# Fitting a helical minibinder to a heme oxygenase

Alanine and glycine give a binding partner little to grip. The site considered here, on a biliverdin-producing heme oxygenase from Alphaproteobacteria, mixed these small residues with larger hydrophobic and charged ones along several helices. The chemical problem was to cover this uneven surface without crowding it or stranding polar groups away from water.

Target sequence, possibly one domain of the protein: MHRHSGLARLAAGVIGRDEYTRLLARSYGFYAMAEPLVGLSGKQSDCLVQDLADLGLTAAAISALPRCQPLQIGGERAARVGARYVLIGASLGGKVMAKAVAARHGAGVFPVRFLARLGENDWKTFAADLEAELPDINSRTQAAAAAKVTFAAYEDWMTWDE

Starting minibinder, 87 residues: SETSKEFMDLIKKFKKYLKKVKKIKKKIDDDDDDDDDEDEFDYLKSQLIATYNFLPLAFIIVLLVSDDDEKEEFKKEFEEVEKEFNN

Structure prediction before any mutation:
């Protein structure tokens, strides 16, 4: 059994309630830090707060959750756009995971606001919006560099020792 | 480009794992599996998810740095993958 396979157990629908809660709590530490830095409204972290409250955490416990260190991206607009789209893009698999959790545990048993946060938006709209925001090669290169930094930070944070 | 090659390699890996997952799933549904099949299913599903989670980053990078012909090919490939994963 893989030690850091909570995402795999989530995708397979076999994640237990305590492990799911820890996964969401860890995710909150990243999204609460990152959303303001990249210009997002906090919708994803708000989903996490609501889900964690449904799972039994108090507001005080949620506020005390560990936070990821600030993203080390440049202050340029293009860098912020690149990082922002990593946060949005990370949600593309969440619909499948929400379905898997519901199939295993019953609809509504586990809160899935965070997993389903992209909703019915498709990746075509995602791609079109990204390209429209960054029309020139120099800005696209800056965004790509920031996206790589952001994803590496996300991956490192979500691969924690238990 | 290196980015295009990386994205195509991820697509190939995803399709490979998806095919294997579907094959073992059929054995399990037909009650023709054993303990080794169940362990392999869990492993392959884990690899499928890990590969899928990297695809949006690779796709973002391709969208940002590839020419129009390469981008159109990758948009087509990613659309196919997204449909397969969400089924």

All structures and binding effects described here were predicted by computer, not measured at the bench.

The binder presented mostly hydrophobic side chains from its second helix, while its third supplied aromatic contacts and salt bridges. Each candidate carried one mutation and was compared with the current lead, initially the starting design.

## Hydrophobic side chains of the second and third helices

The first candidate changed the binder's Phe85 to Leu, replacing a third-helix ring that rested on the target's Val96. Computed binding was essentially unchanged, and the mutation was not kept. Leucine only grazed Val96, while small contact changes appeared along the second helix, so close contact here seemed dispensable.

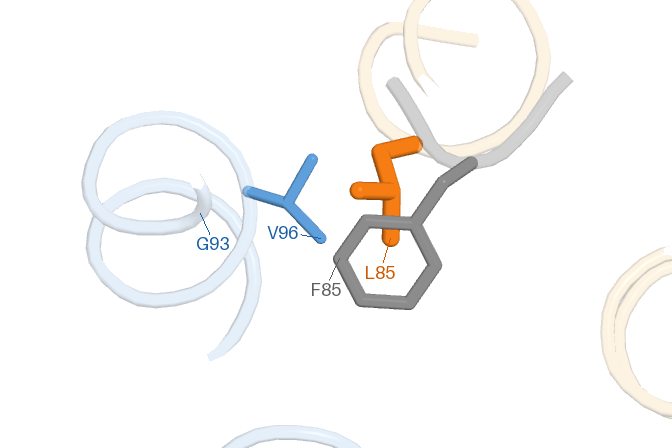
Phe85 to Leu near the target's Gly93 and Val96, with the old side chain in gray, the new one in orange and target residues in blue. Throughout, dashed lines are the polar contacts of just the one model drawn; the text counts only contacts that most of the models share.

Next, the binder's Leu64, nestled among the target's Leu130, Arg140, Ala143 and Ala144, was changed to Phe. The candidate ranked worse and was dropped. It could not be placed reliably on the target, so its contacts were unknown, but a rigid ring may have been too bulky for the space.

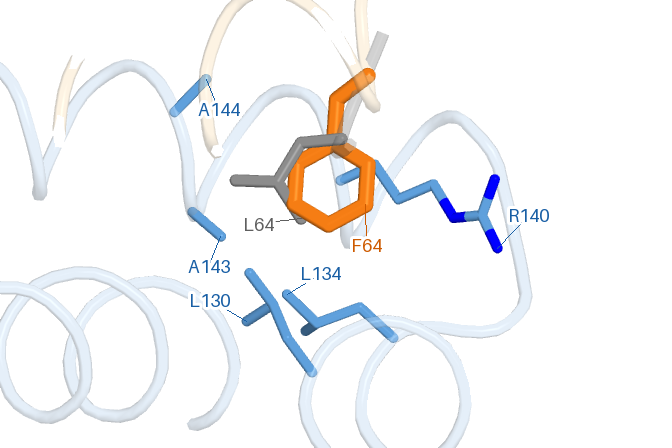
Leu64 to Phe, with the target's Leu130, Leu134, Arg140, Ala143 and Ala144.

Phe78 to Leu removed a binder ring that lay against the target's Trp123. This candidate came out behind in the prediction, with no dependable binding arrangement, and Phe78 stayed. A flat aromatic face probably matched the broad tryptophan ring better than a branched aliphatic chain could.

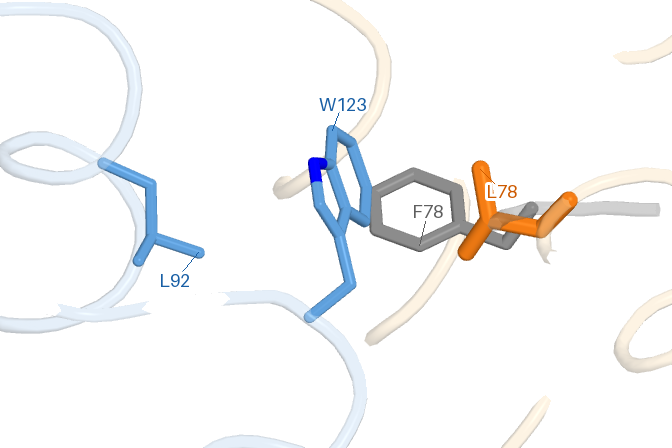
Phe78 to Leu beside the target's Leu92 and Trp123.

## The second helix from position 47 to 53

The binder's Asn53, which only brushed the target's Met97, became Phe. The prediction hardly moved, and the current lead stood. The ring reached the target's Leu7 and Met97, but the binder's Pro56 lost contact with the target's Leu92. Gain and loss may have cancelled.

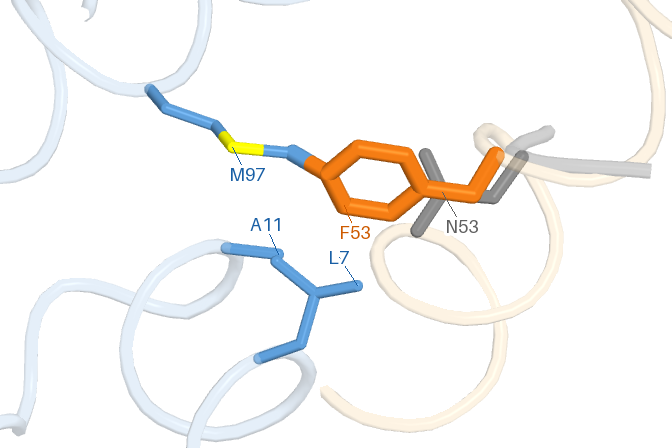
Asn53 to Phe, with the target's Leu7, Ala11 and Met97.

Ala50 to Leu lengthened a binder side chain that had no consistent contact with the target. The modelled interface improved, and this candidate became the current lead. Leucine reached Leu7, Ala8 and Ala11 on the target's N-terminal helix, and the binder's Asn53 and Leu57 gained contacts with the target's Gly93 and Gly89, respectively. The longer chain probably covered nonpolar surface beyond alanine's reach.

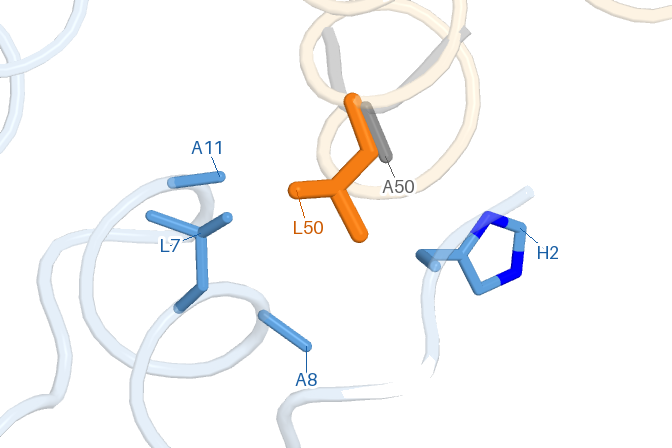
Ala50 to Leu near the target's His2, Leu7, Ala8 and Ala11, with the old binder superimposed on the new pose.

In this lead, the binder's Tyr52 made only glancing contact with the target's Trp123. Changing Tyr52 to Asn made computed binding go down sharply and left the complex uncertain, so tyrosine was retained. So light a contact did not explain so large a loss. The ring may have supported the binder's own structure or shielded neighbouring hydrophobic groups.

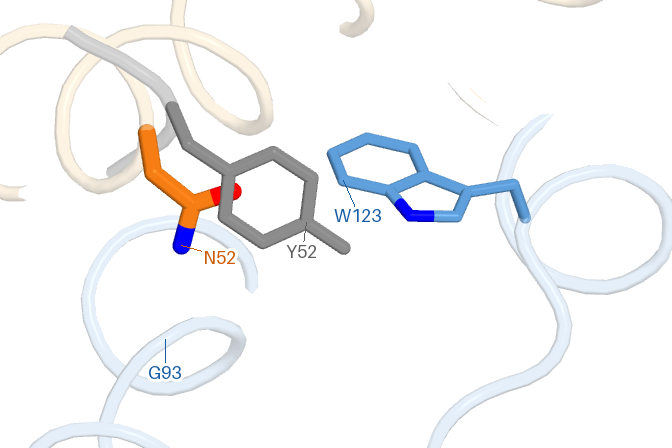
Tyr52 to Asn near the target's Gly93 and Trp123, with the variant superimposed on the earlier pose.

Gln47 to Leu altered a binder residue with no regular partner on the target. This candidate ranked far worse, gave no trustworthy model of the complex and was discarded. Interface contacts offered no explanation. Glutamine may have served the binder's fold, or an extra hydrophobic group may have encouraged competing arrangements.

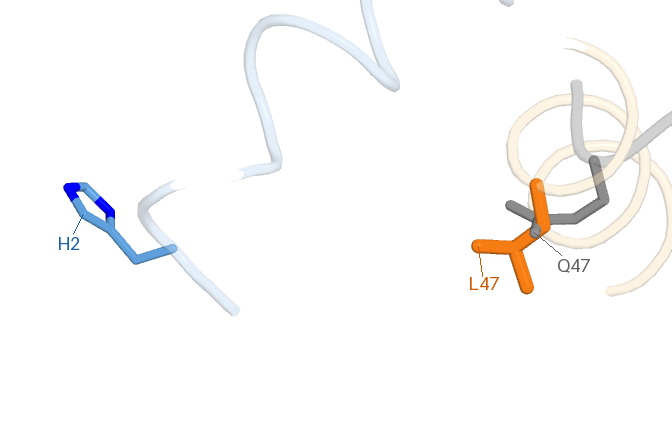
Gln47 to Leu, with the target's His2.

The binder's Leu50, lying against the target's Leu7, Ala8 and Ala11, was then changed to Ser. The modelled interface deteriorated, and leucine remained. Serine merely skimmed Ala8, and the binder's Ser46, Asn53 and Phe54 also lost contacts, although others formed farther along the helix. Like alanine, serine was probably too short to cover this patch, and its hydroxyl was a poor match for nonpolar surface.

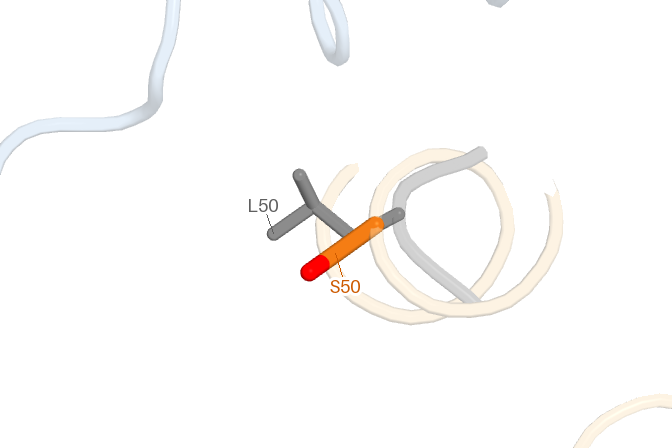
Leu50 to Ser, with the old binder superimposed on the new pose and no target residue near enough to be drawn.

## Nonpolar contacts along the second helix

Leu64 to Ile exchanged one isomer for another where the binder met the target's Leu130, Arg140, Ala143 and Ala144. The mutation was predicted to diminish binding and was rejected. Isoleucine kept all those neighbours and added the target's Leu134, so lost contacts were not the explanation. Its branch next to the backbone may have fitted less comfortably. Together with the phenylalanine result, this suggested a preference for leucine's particular shape.

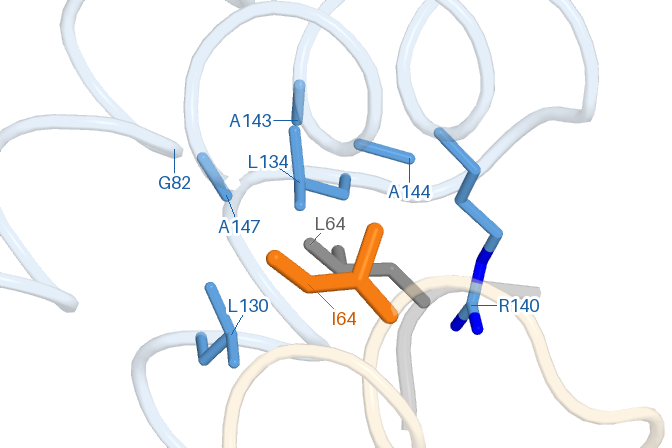
Leu64 to Ile among the target's Leu130, Leu134, Arg140, Ala143, Ala144 and Ala147.

The binder's Ile49, which touched the target's Ala11 and Val96, was changed to Thr. The candidate finished level with the current lead in the prediction and was not adopted. Threonine held Ala11 but let go of Val96, with modest rearrangements elsewhere. Its similar branching and remaining methyl group may have preserved enough of the fit.

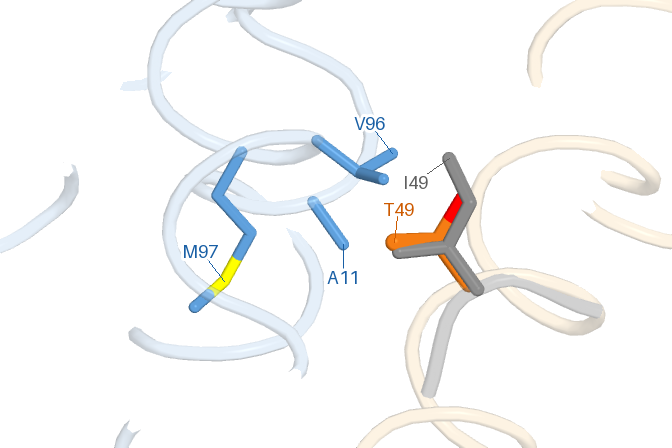
Ile49 to Thr beside the target's Ala11, Val96 and Met97.

Leu57 to Asn put a polar amide where the binder had contacted the target's Val86, Gly89, Ala90 and Phe151. Computed binding went up, making this the current lead. Of those partners, asparagine kept only Phe151, and no hydrogen bond to the target was evident.

Elsewhere, the binder's Tyr52 settled against the target's Leu92 and Gly93, and its Ile60 against Val86. Its Leu50 and Asn53 lost the target's Ala11 and Gly93, respectively. A slightly smaller residue at 57 may have let the helix reseat more favorably, with the benefit arising at neighbouring positions.

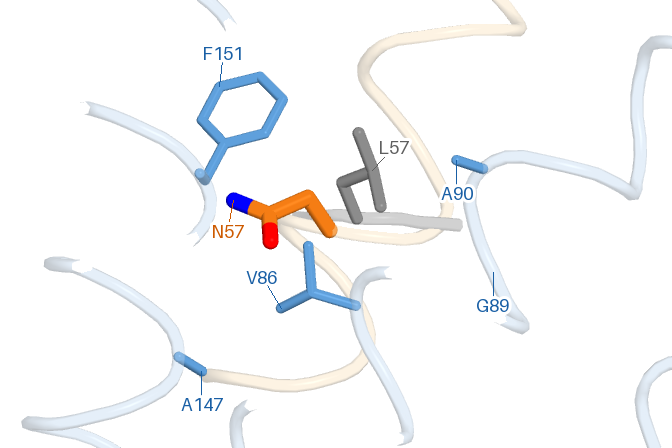
Leu57 to Asn, with the target's Val86, Gly89, Ala90, Ala147 and Phe151.

Asn57 to Ser further shortened the binder side chain facing the target's Phe151. It ranked worse, so asparagine was kept. Serine still touched Phe151, but the binder's Tyr52, Ile60 and Ile61 lost the target's Leu92, Val86 and Ala144, respectively. Smaller was therefore not always better. Asparagine's intermediate size or its amide may have positioned the helix better than either alternative.

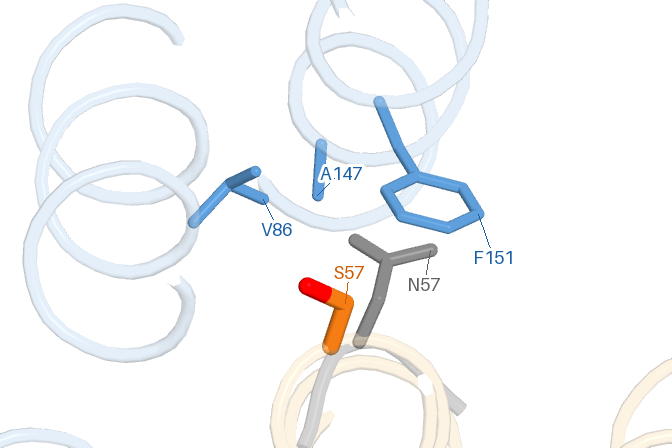
Asn57 to Ser near the target's Val86, Ala147 and Phe151.

The binder's Pro56 sat within the second helix, against the target's Gly89 and Leu92. Changing Pro56 to Val was predicted to boost binding, and the candidate took over as the current lead. Valine kept the same partners, while the binder's Ile60 lost the target's Tyr85 and Leu130, so contacts did not account for the gain. Proline cannot donate a backbone hydrogen bond, and valine may have made the helix more regular while still offering a compact nonpolar side chain.

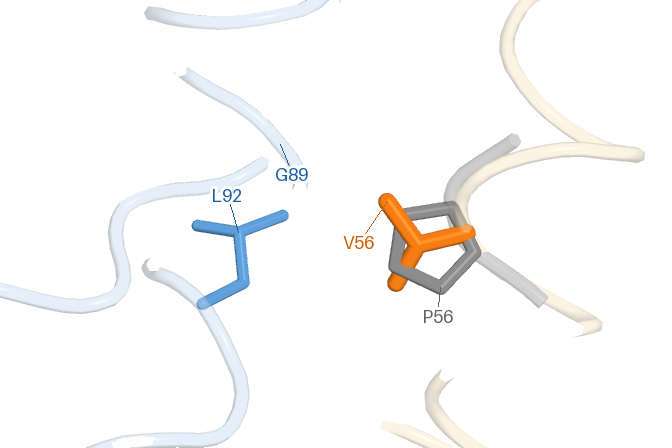
Pro56 to Val opposite the target's Gly89 and Leu92.

## Positions across the three helices

Val65 to Ile enlarged a binder side chain in light contact with the target's Ala144. The modelled interface neither improved nor deteriorated appreciably, and valine stayed. Isoleucine grazed the target's Arg140 as well as Ala144, but the extra carbon apparently buried too little surface to matter.

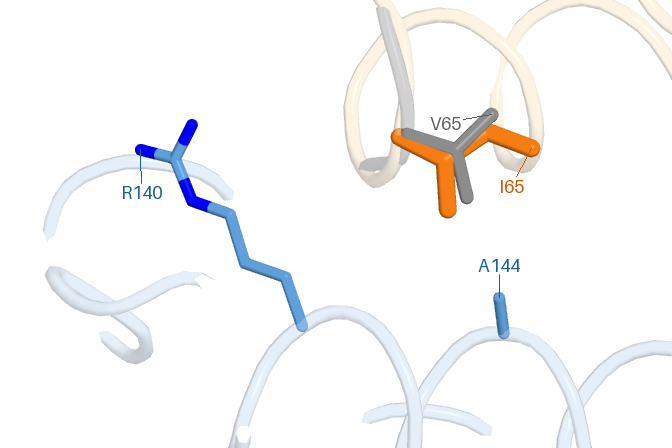
Val65 to Ile near the target's Arg140 and Ala144.

Near the binder's C-terminus, Asn86 lay loosely beside the target's Val96 and Asn121. With Asn86 changed to Gln, computed binding held steady, and the current lead was retained. The longer side chain formed a hydrogen bond to the backbone of the target's Leu92. Such a bond replaces bonds to water and restrains a flexible chain, which may explain the lack of net gain.

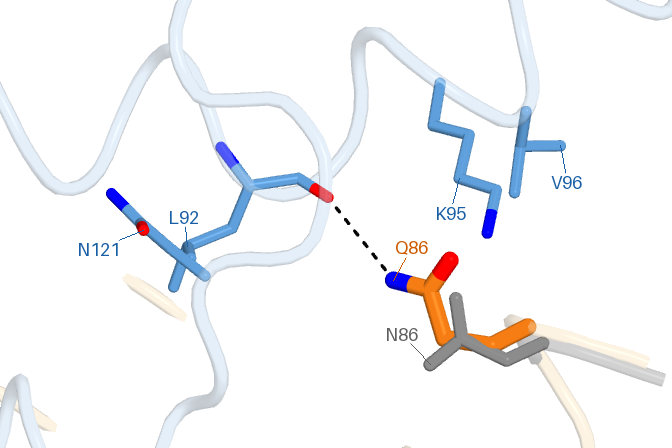
Asn86 to Gln, with the target's Leu92, Lys95, Val96 and Asn121.

Lys15 to Asn removed a positive charge from the binder's first helix, at a position without lasting target contact. The ranking showed no real change, and the mutation was left out. Asparagine also stayed clear of the target, consistent with a position that played little part in recognition.

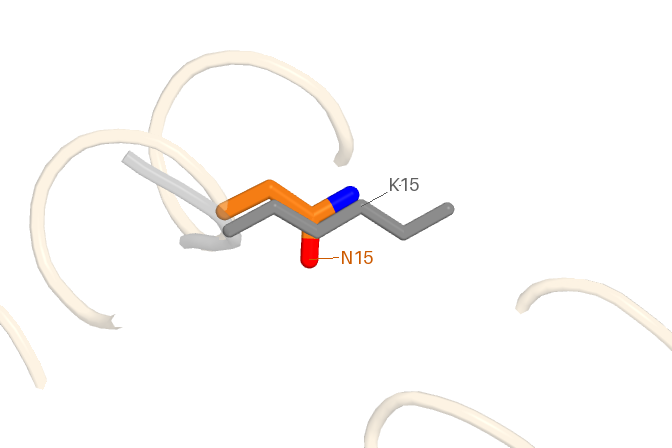
Lys15 to Asn, with no target residue within drawing distance.

Phe54 to Tyr added a hydroxyl to the binder ring resting on the target's Phe151 and Glu155. The two designs were comparable in the prediction, so phenylalanine remained. Tyrosine preserved both contacts and hydrogen-bonded to Glu155. The cost of stripping water from the carboxylate and hydroxyl may have offset that bond.

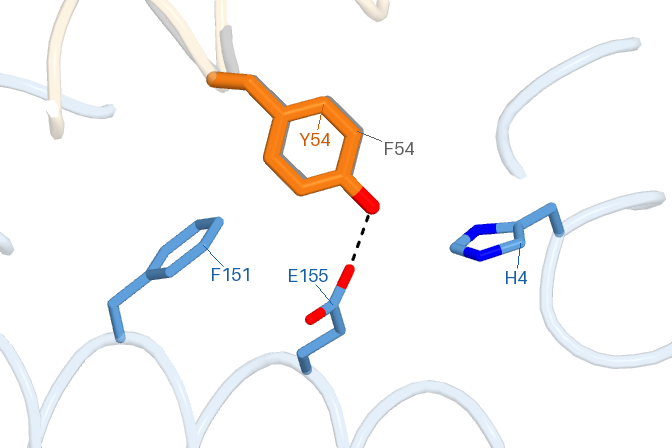
Phe54 to Tyr beside the target's His4, Phe151 and Glu155.

## The interface as a whole

The best design combined Ala50 to Leu, Leu57 to Asn and Pro56 to Val. It ranked far better than the starting binder, and its interface was predicted with confidence.

Its sequence: SETSKEFMDLIKKFKKYLKKVKKIKKKIDDDDDDDDDEDEFDYLKSQLILTYNFLVNAFIIVLLVSDDDEKEEFKKEFEEVEKEFNN

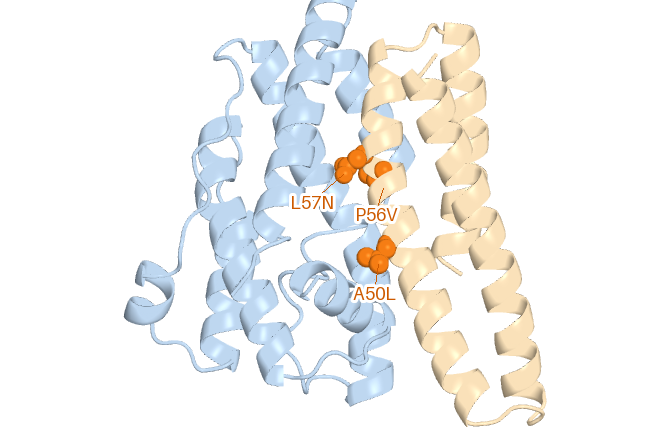
The whole final complex, with the target in pale blue, the binder in pale orange and the side chains that differ from the start as orange spheres.

The predictions favored a closely fitted, largely nonpolar second helix. Binder position 50 needed a hydrophobic chain long enough to reach the target's Leu7 and Ala8. Position 56 favored valine over proline against the target's Gly89 and Leu92, and position 57 favored a medium-sized amide beside its Phe151. Position 64 preferred leucine among the target's Leu130, Arg140, Ala143 and Ala144. Aromatic rings were favored at 52, over the target's Leu92 and Gly93, and at 78, against its Trp123. Either phenylalanine or tyrosine served at 54.

The binder's Phe59, Ile60, Ile61 and Leu63 completed the hydrophobic face. Salt bridges joined its Asp42 to the target's Arg104, its Lys71 and Lys75 to Glu131, and its Glu79 to Lys124. None of these positions was varied, so their individual contributions remained unknown.

The predictions argued most strongly against asparagine at binder position 52 and leucine at 47. They also disfavored serine at 50 or 57, leucine at 78, and phenylalanine or isoleucine at 64. Extra hydrogen bonds from 54 or 86 brought no clear predicted benefit, and the computed ranking appeared to reward side-chain fit more than simply adding contacts.